Nanobody recognition of a sirohydrochlorin cobaltochelatase

The target was sirohydrochlorin cobaltochelatase from Tumebacillus, or possibly one domain of it. Its binding site comprised parts of helices, the adjoining loops and the beginning of the chain. All structures and binding effects described here were computed, and none was measured.

Target sequence: MMTTGVLFVAHGSLLSAANQELFDLIEAVKARGTYALVEPAFLEGASPSLPEGLSTCVAKGADKVVVIPYFLLLGKHVTDDLPRAIAAAKERFPPVEFVQGEHLSFSERLGAAVLSRIRETGVLQWEAESAERGERHGSDGDV

Starting nanobody: QVQLVESGGGLVQPGRSLRLSCAASGYTISGSYLAWYRQAPGKQRELVASIIKGDNIYYADSVKGRFTISRDNGKNTVYLQMNSLKPEDTAVYYCNVAAFEYWGQGTQVTVSS

A model of the two together, with the target as the first chain:
Amino acid sequence: MMTTGVLFVAHGSLLSAANQELFDLIEAVKARGTYALVEPAFLEGASPSLPEGLSTCVAKGADKVVVIPYFLLLGKHVTDDLPRAIAAAKERFPPVEFVQGEHLSFSERLGAAVLSRIRETGVLQWEAESAERGERHGSDGDV
Amino acid sequence: QVQLVESGGGLVQPGRSLRLSCAASGYTISGSYLAWYRQAPGKQRELVASIIKGDNIYYADSVKGRFTISRDNGKNTVYLQMNSLKPEDTAVYYCNVAAFEYWGQGTQVTVSS
Repeated sequence: MMTTGVLFVAHGSLLSAANQELFDLIEAVKARGTYALVEPAFLEGASPSLPEGLSTCVAKGADKVVVIPYFLLLGKHVTDDLPRAIAAAKERFPPVEFVQGEHLSFSERLGAAVLSRIRETGVLQWEAESAERGERHGSDGDV
Repeated sequence: QVQLVESGGGLVQPGRSLRLSCAASGYTISGSYLAWYRQAPGKQRELVASIIKGDNIYYADSVKGRFTISRDNGKNTVYLQMNSLKPEDTAVYYCNVAAFEYWGQGTQVTVSS
């Protein structure tokens, strides 16, 4: 039976609270039950490192490793560093298959998450409540 | 404690066969990445063969068709059957389990007339 490992790669931070956000994501993805093997890696500033994360997926029995860059924007890590590390892993661990997925660029689901952050500020609720009550003050026609 | 014990090496003439064994204790190999490496004098250690959980197998081009990797989960042992041995197969052969996590001590294979 084929086992797919998912490796989420973040930049890494000396601030442990920032790195904890990746661990929380991993637990949430594991909790959905779709992938039994879900691991972190950090490019710098935290453990496990990217080579360690790739090795861990293999050691835990992955037949295929899907590497997901946990970045919002395209950059050198996505275009250069990850492909280089993946090429090295393919040489180290045949016949394990390694593929790089897309980073978290714009998508409908990411857009929905952004809109949720806006709603959490209350600014749209405040504006909607003012409009519903007809409490708009001042004249926009003043010169 | 994890231990890997390789055996089956020796001195053989070209064209002969050897079977290497790597018996594991303290670790269950059935779900693991299993590999045989070799290192000839003055050369870097190279991957010879590997087998993964799904039973897909890799062989280096230099040994393909002559060597066979297998495992016996009941005996917790990985094997390397080496047929049609050549002088260039002379090396210390190492068992590797769990993607570099655990290594055996190595067994010498010498192919010479």

Residues are numbered sequentially along each chain, without an antibody numbering scheme. The target offered a nonpolar patch of V58, A59, F93, P94, P95 and V96, bordered by polar T3, D63 and R92. Binder Y33 in CDR1 lay across this patch, CDR2 and framework L47 covered the prolines, and A99 and F100 in CDR3 met the region around target F93. Each candidate was made from, and compared with, the best design so far, called the reference.

1. With G54S and Y58F in CDR2, predicted binding was stronger. Binder S54 kept the backbone hydrogen bond to target D63 and also bonded to it through the new hydroxyl. Binder F58 rested on target P94 and P95 as tyrosine had, and binder A98 gained contact with target A59. The hydroxyl's pairing with a carboxylate was a plausible cause, although the changes were not separated. This candidate became the reference.

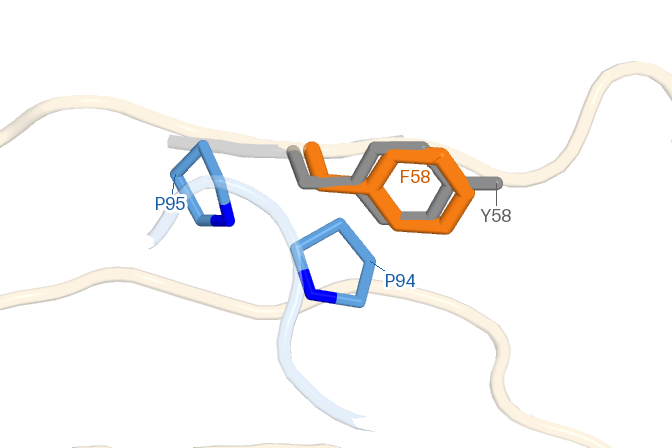
Binder Y58F beside target P94 and P95, with the old side chain gray, the new one orange and target residues blue. These views use one predicted model apiece and draw its polar contacts as dashes; the text counts only contacts that most of the models share.

2. S32N in CDR1 and F100Q in CDR3 left predicted binding essentially unchanged. Binder N32 grazed target A59, K60 and G61, whereas serine had made no lasting contact. Binder Q100 exchanged packing against target R92 for a hydrogen bond and still lay against F93, while binder Y33 lost its packing on target P94. These differences may have offset one another, and the reference was kept.

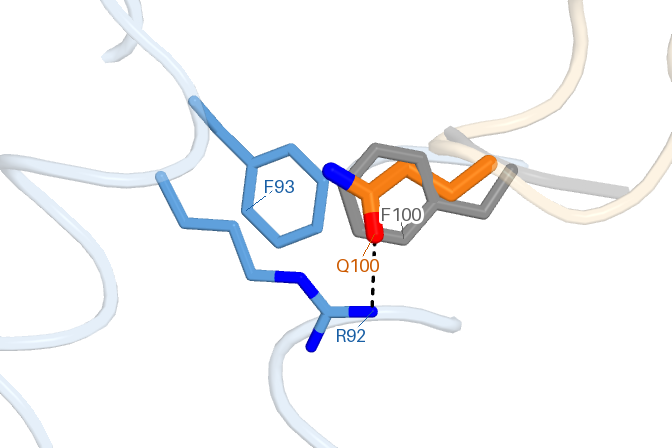
Binder F100Q with target R92 and F93.

3. K53S in CDR2 and A98V in CDR3 brought a large predicted loss. In the reference, binder K53 hydrogen-bonded to target T3, and binder A98 sat against target A59. Serine may have been too short to reach, or branched valine too bulky beside the helix. The candidate could not be placed reliably on the target, so neither explanation could be checked.

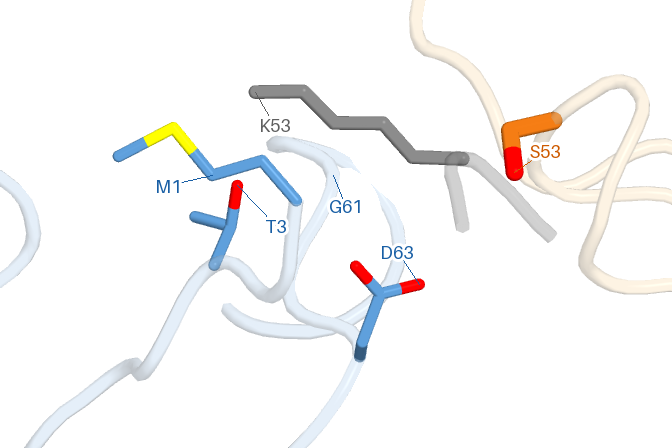
Binder K53S near target M1, T3, G61 and D63.

4. The CDR2 changes I52E and S54R were predicted to diminish binding sharply. Binder I52 had packed against target D63, P95 and V96, with binder S54 bonded to the same aspartate. No dependable complex emerged. Glutamate would probably have put a negative charge near both a carboxylate and nonpolar surface, while arginine, though complementary to aspartate in charge, may have been too long for the space serine occupied.

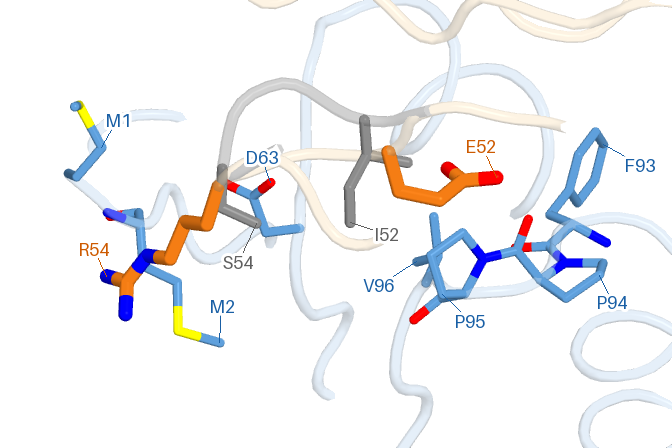
Binder I52E and S54R laid onto the reference pose, with target residues including D63, P95 and V96.

5. Predicted binding was much weaker after Y33V in CDR1 and F100S in CDR3. Binder Y33 had spanned target V58, F93, P94 and V96 and hydrogen-bonded to the P94 backbone, while binder F100 had covered target R92 and F93. The candidate's orientation was uncertain, but removing these rings presumably left much of the nonpolar patch uncovered.

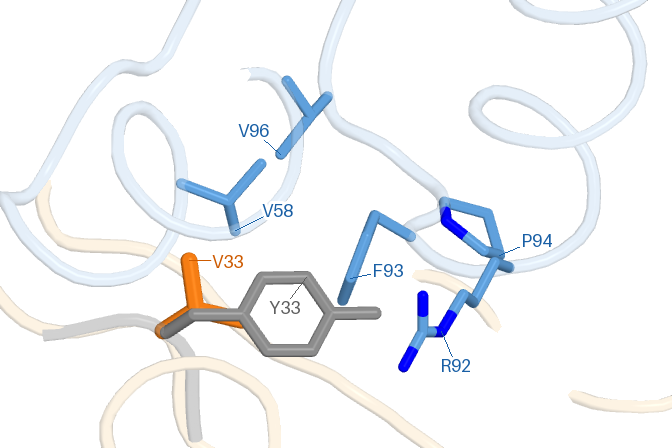
Binder Y33V superimposed on the reference pose, beside target V58, R92, F93, P94 and V96.

6. Combining Y33K in CDR1 with S54T in CDR2 greatly reduced predicted binding. Lysine offered a flexible, charged chain where tyrosine had laid a flat ring on the target's nonpolar patch. Threonine retained a hydroxyl that might have served target D63, but added a methyl group. Loss of the ring seemed the likelier cause, though there was no trustworthy pose to confirm it.

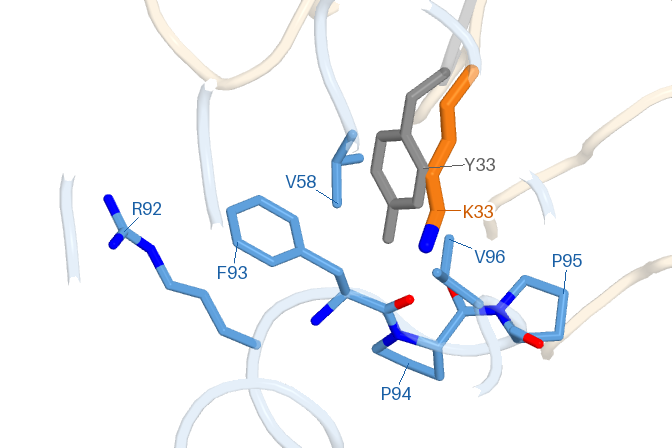
Binder Y33K laid onto the reference pose, with target V58 and R92 through V96.

7. A large predicted loss followed F58L in CDR2 and A98S in CDR3. Binder F58 had lain against target P94 and P95, and binder A98 against target A59. Aromatic faces associate favorably with proline rings, an interaction leucine may have reproduced poorly, and serine brought polarity to a nonpolar contact. Either could have mattered, since the binding geometry was unresolved.

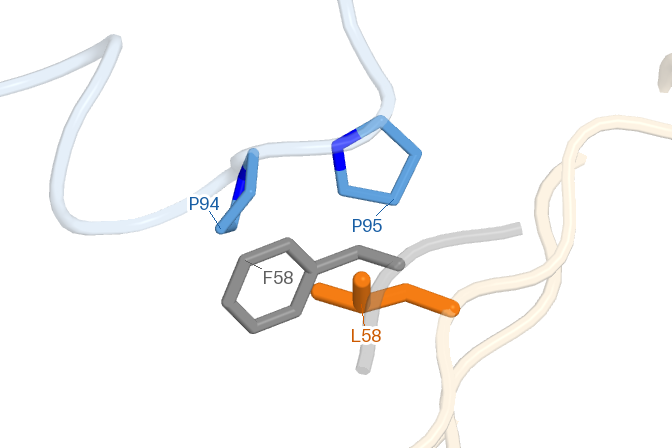
Binder F58L next to target P94 and P95.

8. The candidate carrying A99F and F100Y in CDR3 had far weaker predicted binding. The methyl group of binder A99 had nestled among target V58, A59 and F93, where a phenyl ring probably lacked room. Tyrosine added only a hydroxyl to the ring that had met target R92 and F93. Crowding at binder position 99 was therefore a reasonable inference, although no convincing complex was obtained.

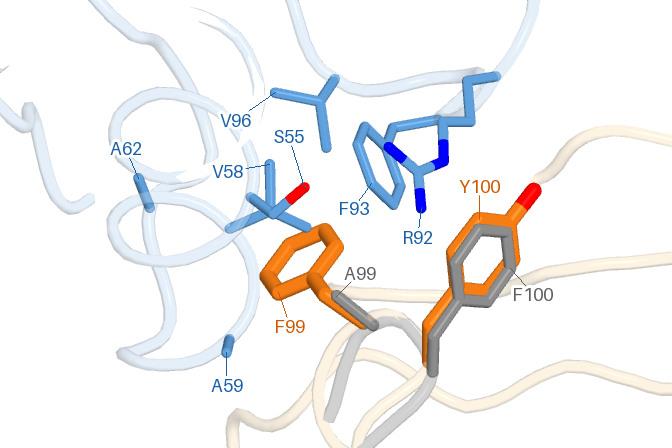
Binder A99F and F100Y overlaid on the reference pose, with target residues including V58, A59, R92 and F93.

9. F58Y in CDR2 and F100Q in CDR3 were predicted to boost binding. The restored binder Y58 kept the packing on target P94 and P95. Binder Q100 remained against target F93 and hydrogen-bonded to R92, whose guanidinium is a natural donor to an amide oxygen. F100Q had brought no net gain in candidate 2, so either tyrosine helped here or S32N had masked a benefit there. Both changes entered the reference.

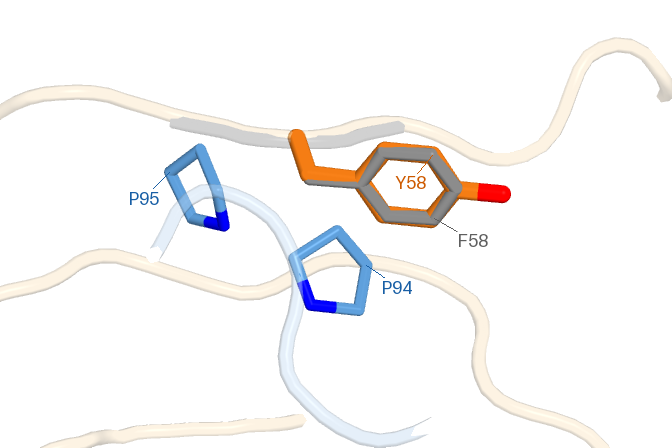
Binder F58Y alongside target P94 and P95.

10. With S54G in CDR2 and Q100P in CDR3, predicted binding was greatly reduced. Neither new residue held a steady contact, so the hydrogen bonds to target D63 and R92 disappeared. Binder Y33 also lost its hold on target P94 and V96, while binder A99 picked up target T56. This pattern suggested that the nanobody had shifted. Since the starting design had reached target D63 with glycine, a proline-induced distortion of CDR3 was a plausible contributor.

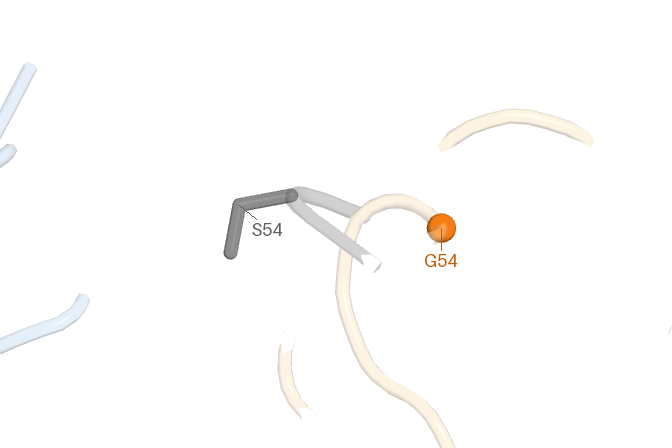
Binder S54G, with the earlier binder laid onto the new pose and no target residue near enough to draw.

11. Y33F in CDR1 and A99G in CDR3 produced a large predicted loss. Phenylalanine lacked the hydroxyl that had bonded to the backbone of target P94, and glycine lacked the methyl that had touched target V58, A59 and F93. Despite the small size of these deletions, the candidate found no well-defined position. At least one of the groups appeared important, although glycine might also have loosened the loop.

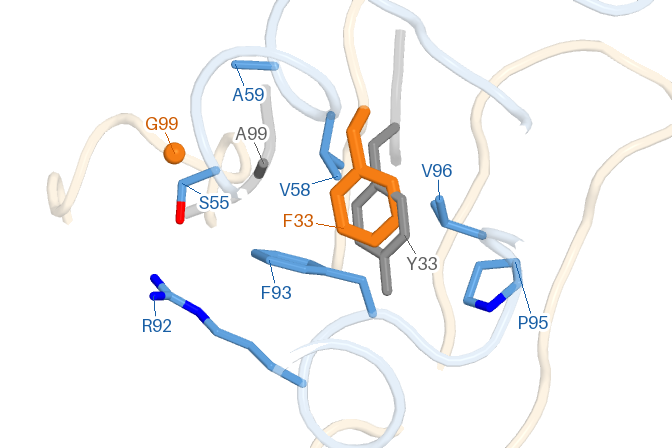
Binder Y33F and A99G among target residues including V58, A59, F93 and V96.

12. Predicted binding was improved by I52V and I57T in CDR2. The smaller binder V52 kept target P95 but gave up D63 and V96, and binder T57 merely brushed target P95, as isoleucine had. Binder S32 gained a hydrogen bond to the backbone of target A59, while binder S54 lost its backbone bond to target D63 but kept its side-chain bond. A small resettling of the interface may have been responsible. The candidate became the reference.

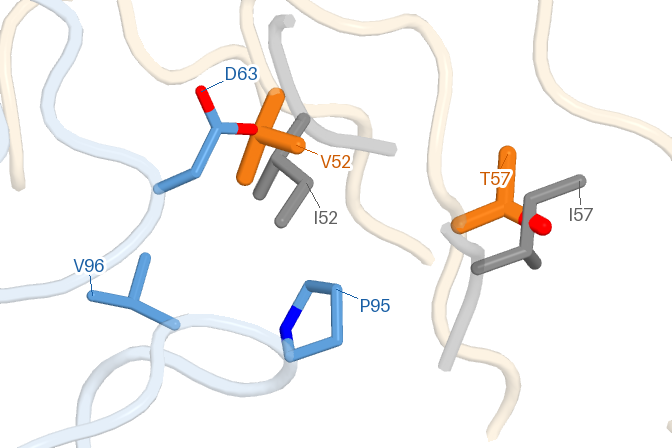
Binder I52V and I57T with target D63, P95 and V96.

13. S32N in CDR1 together with A98N in CDR3 made predicted binding weaker. Binder N32 only skimmed target A59, losing the hydrogen bond that serine had made to its backbone. Binder position 98 touched the same alanine marginally before and after. The missing bond offered an explanation, consistent with the apparent tolerance of S32N in candidate 2, when there had been no such bond to lose.

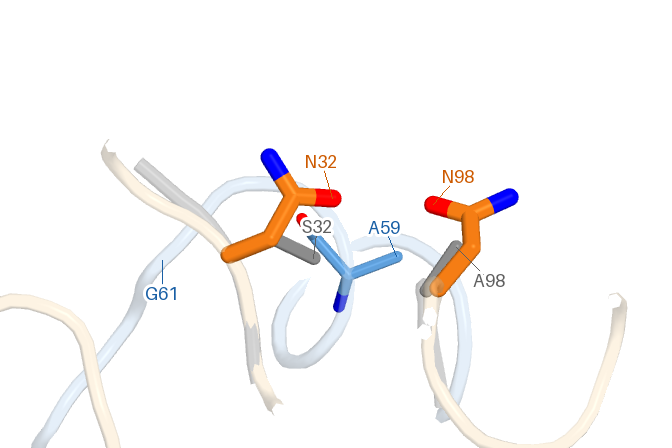
Binder S32N and A98N near target A59 and G61.

14. S30E in CDR1 and A98N in CDR3 gave a predicted loss. Binder position 30 made no steady contact as either residue, and binder N98 scarcely reached target A59. Nevertheless, the unchanged binder S32 lost its bond to that alanine's backbone. Because candidate 13 shared both A98N and this loss, the larger side chain may have disturbed CDR1 indirectly, although A98N was never tested alone.

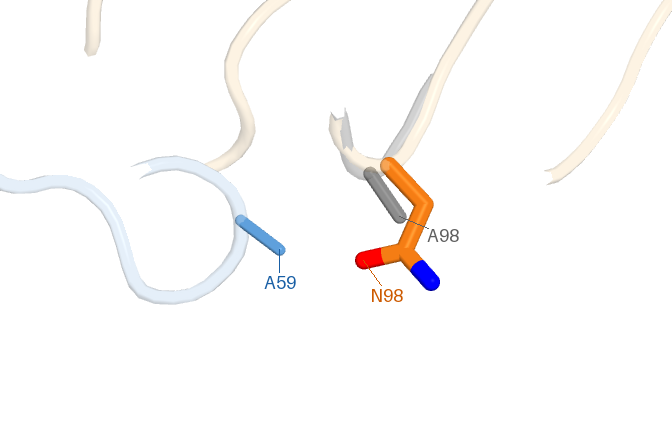
Binder A98N beside target A59.

15. S50G in CDR2 and A99Y in CDR3 were predicted to diminish binding severely. Glycine removed the hydroxyl that had bonded to the backbone of target P94. Tyrosine introduced a large ring where alanine had fitted among target S55, V58, A59 and F93. No reliable arrangement was found, and the result agreed with the crowding proposed for candidate 8.

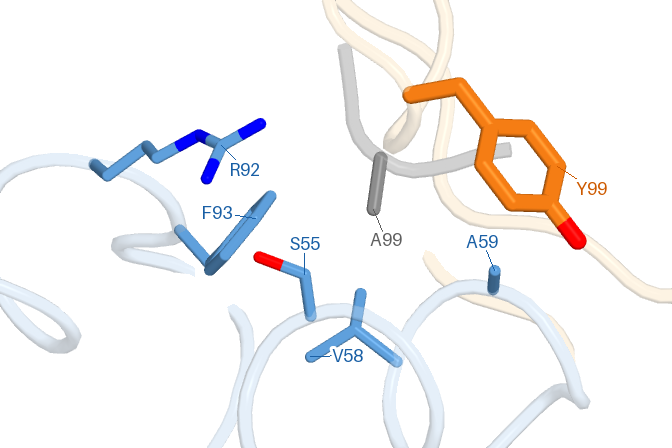
Binder A99Y with target S55, V58, A59, R92 and F93.

16. After Y33L in CDR1 and A99Y in CDR3, predicted binding was much weaker. Leucine was nonpolar but could supply neither the aromatic face of binder Y33 nor its bond to the backbone of target P94. Binder Y99 again risked crowding the target helix. With the pose uncertain, the contacts could not apportion the loss.

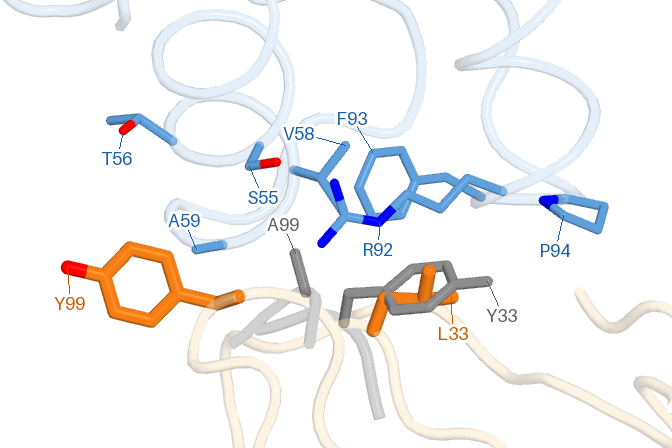
Binder Y33L and A99Y laid onto the reference pose, with target residues including V58, A59, F93 and P94.

Candidate 12 was the best design overall, differing from the start by I52V, G54S, I57T and F100Q. Its predicted binding was far stronger than that of the starting nanobody, and its interface was modelled with moderate confidence.

Final nanobody: QVQLVESGGGLVQPGRSLRLSCAASGYTISGSYLAWYRQAPGKQRELVASIVKSDNTYYADSVKGRFTISRDNGKNTVYLQMNSLKPEDTAVYYCNVAAQEYWGQGTQVTVSS

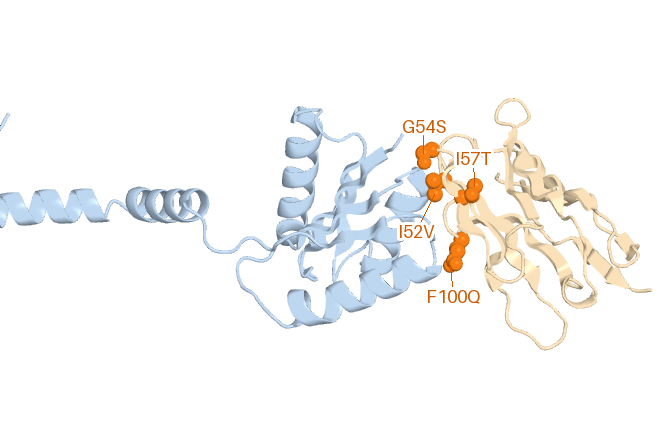
The whole final complex, with the target pale blue, the binder pale orange and side chains that differ from the start as orange spheres.

The predictions favored close coverage of the target's nonpolar patch, with binder Y33 supplying a ring and a hydroxyl, alanine at binder position 99, and an aromatic residue at 58 and a compact aliphatic one at 52 against the target prolines. Around this core they favored neutral hydrogen-bonding side chains: binder S32 and S50 for the backbone of target A59 and P94, binder S54 for target D63, and binder Q100 for target R92. Binder K53 and A98 were also retained. Because changes came in pairs, the cautions remained inferences, but the predictions argued against replacing binder Y33, enlarging 98 or 99, removing the ring at 58, or placing an acid at 52 or proline at 100.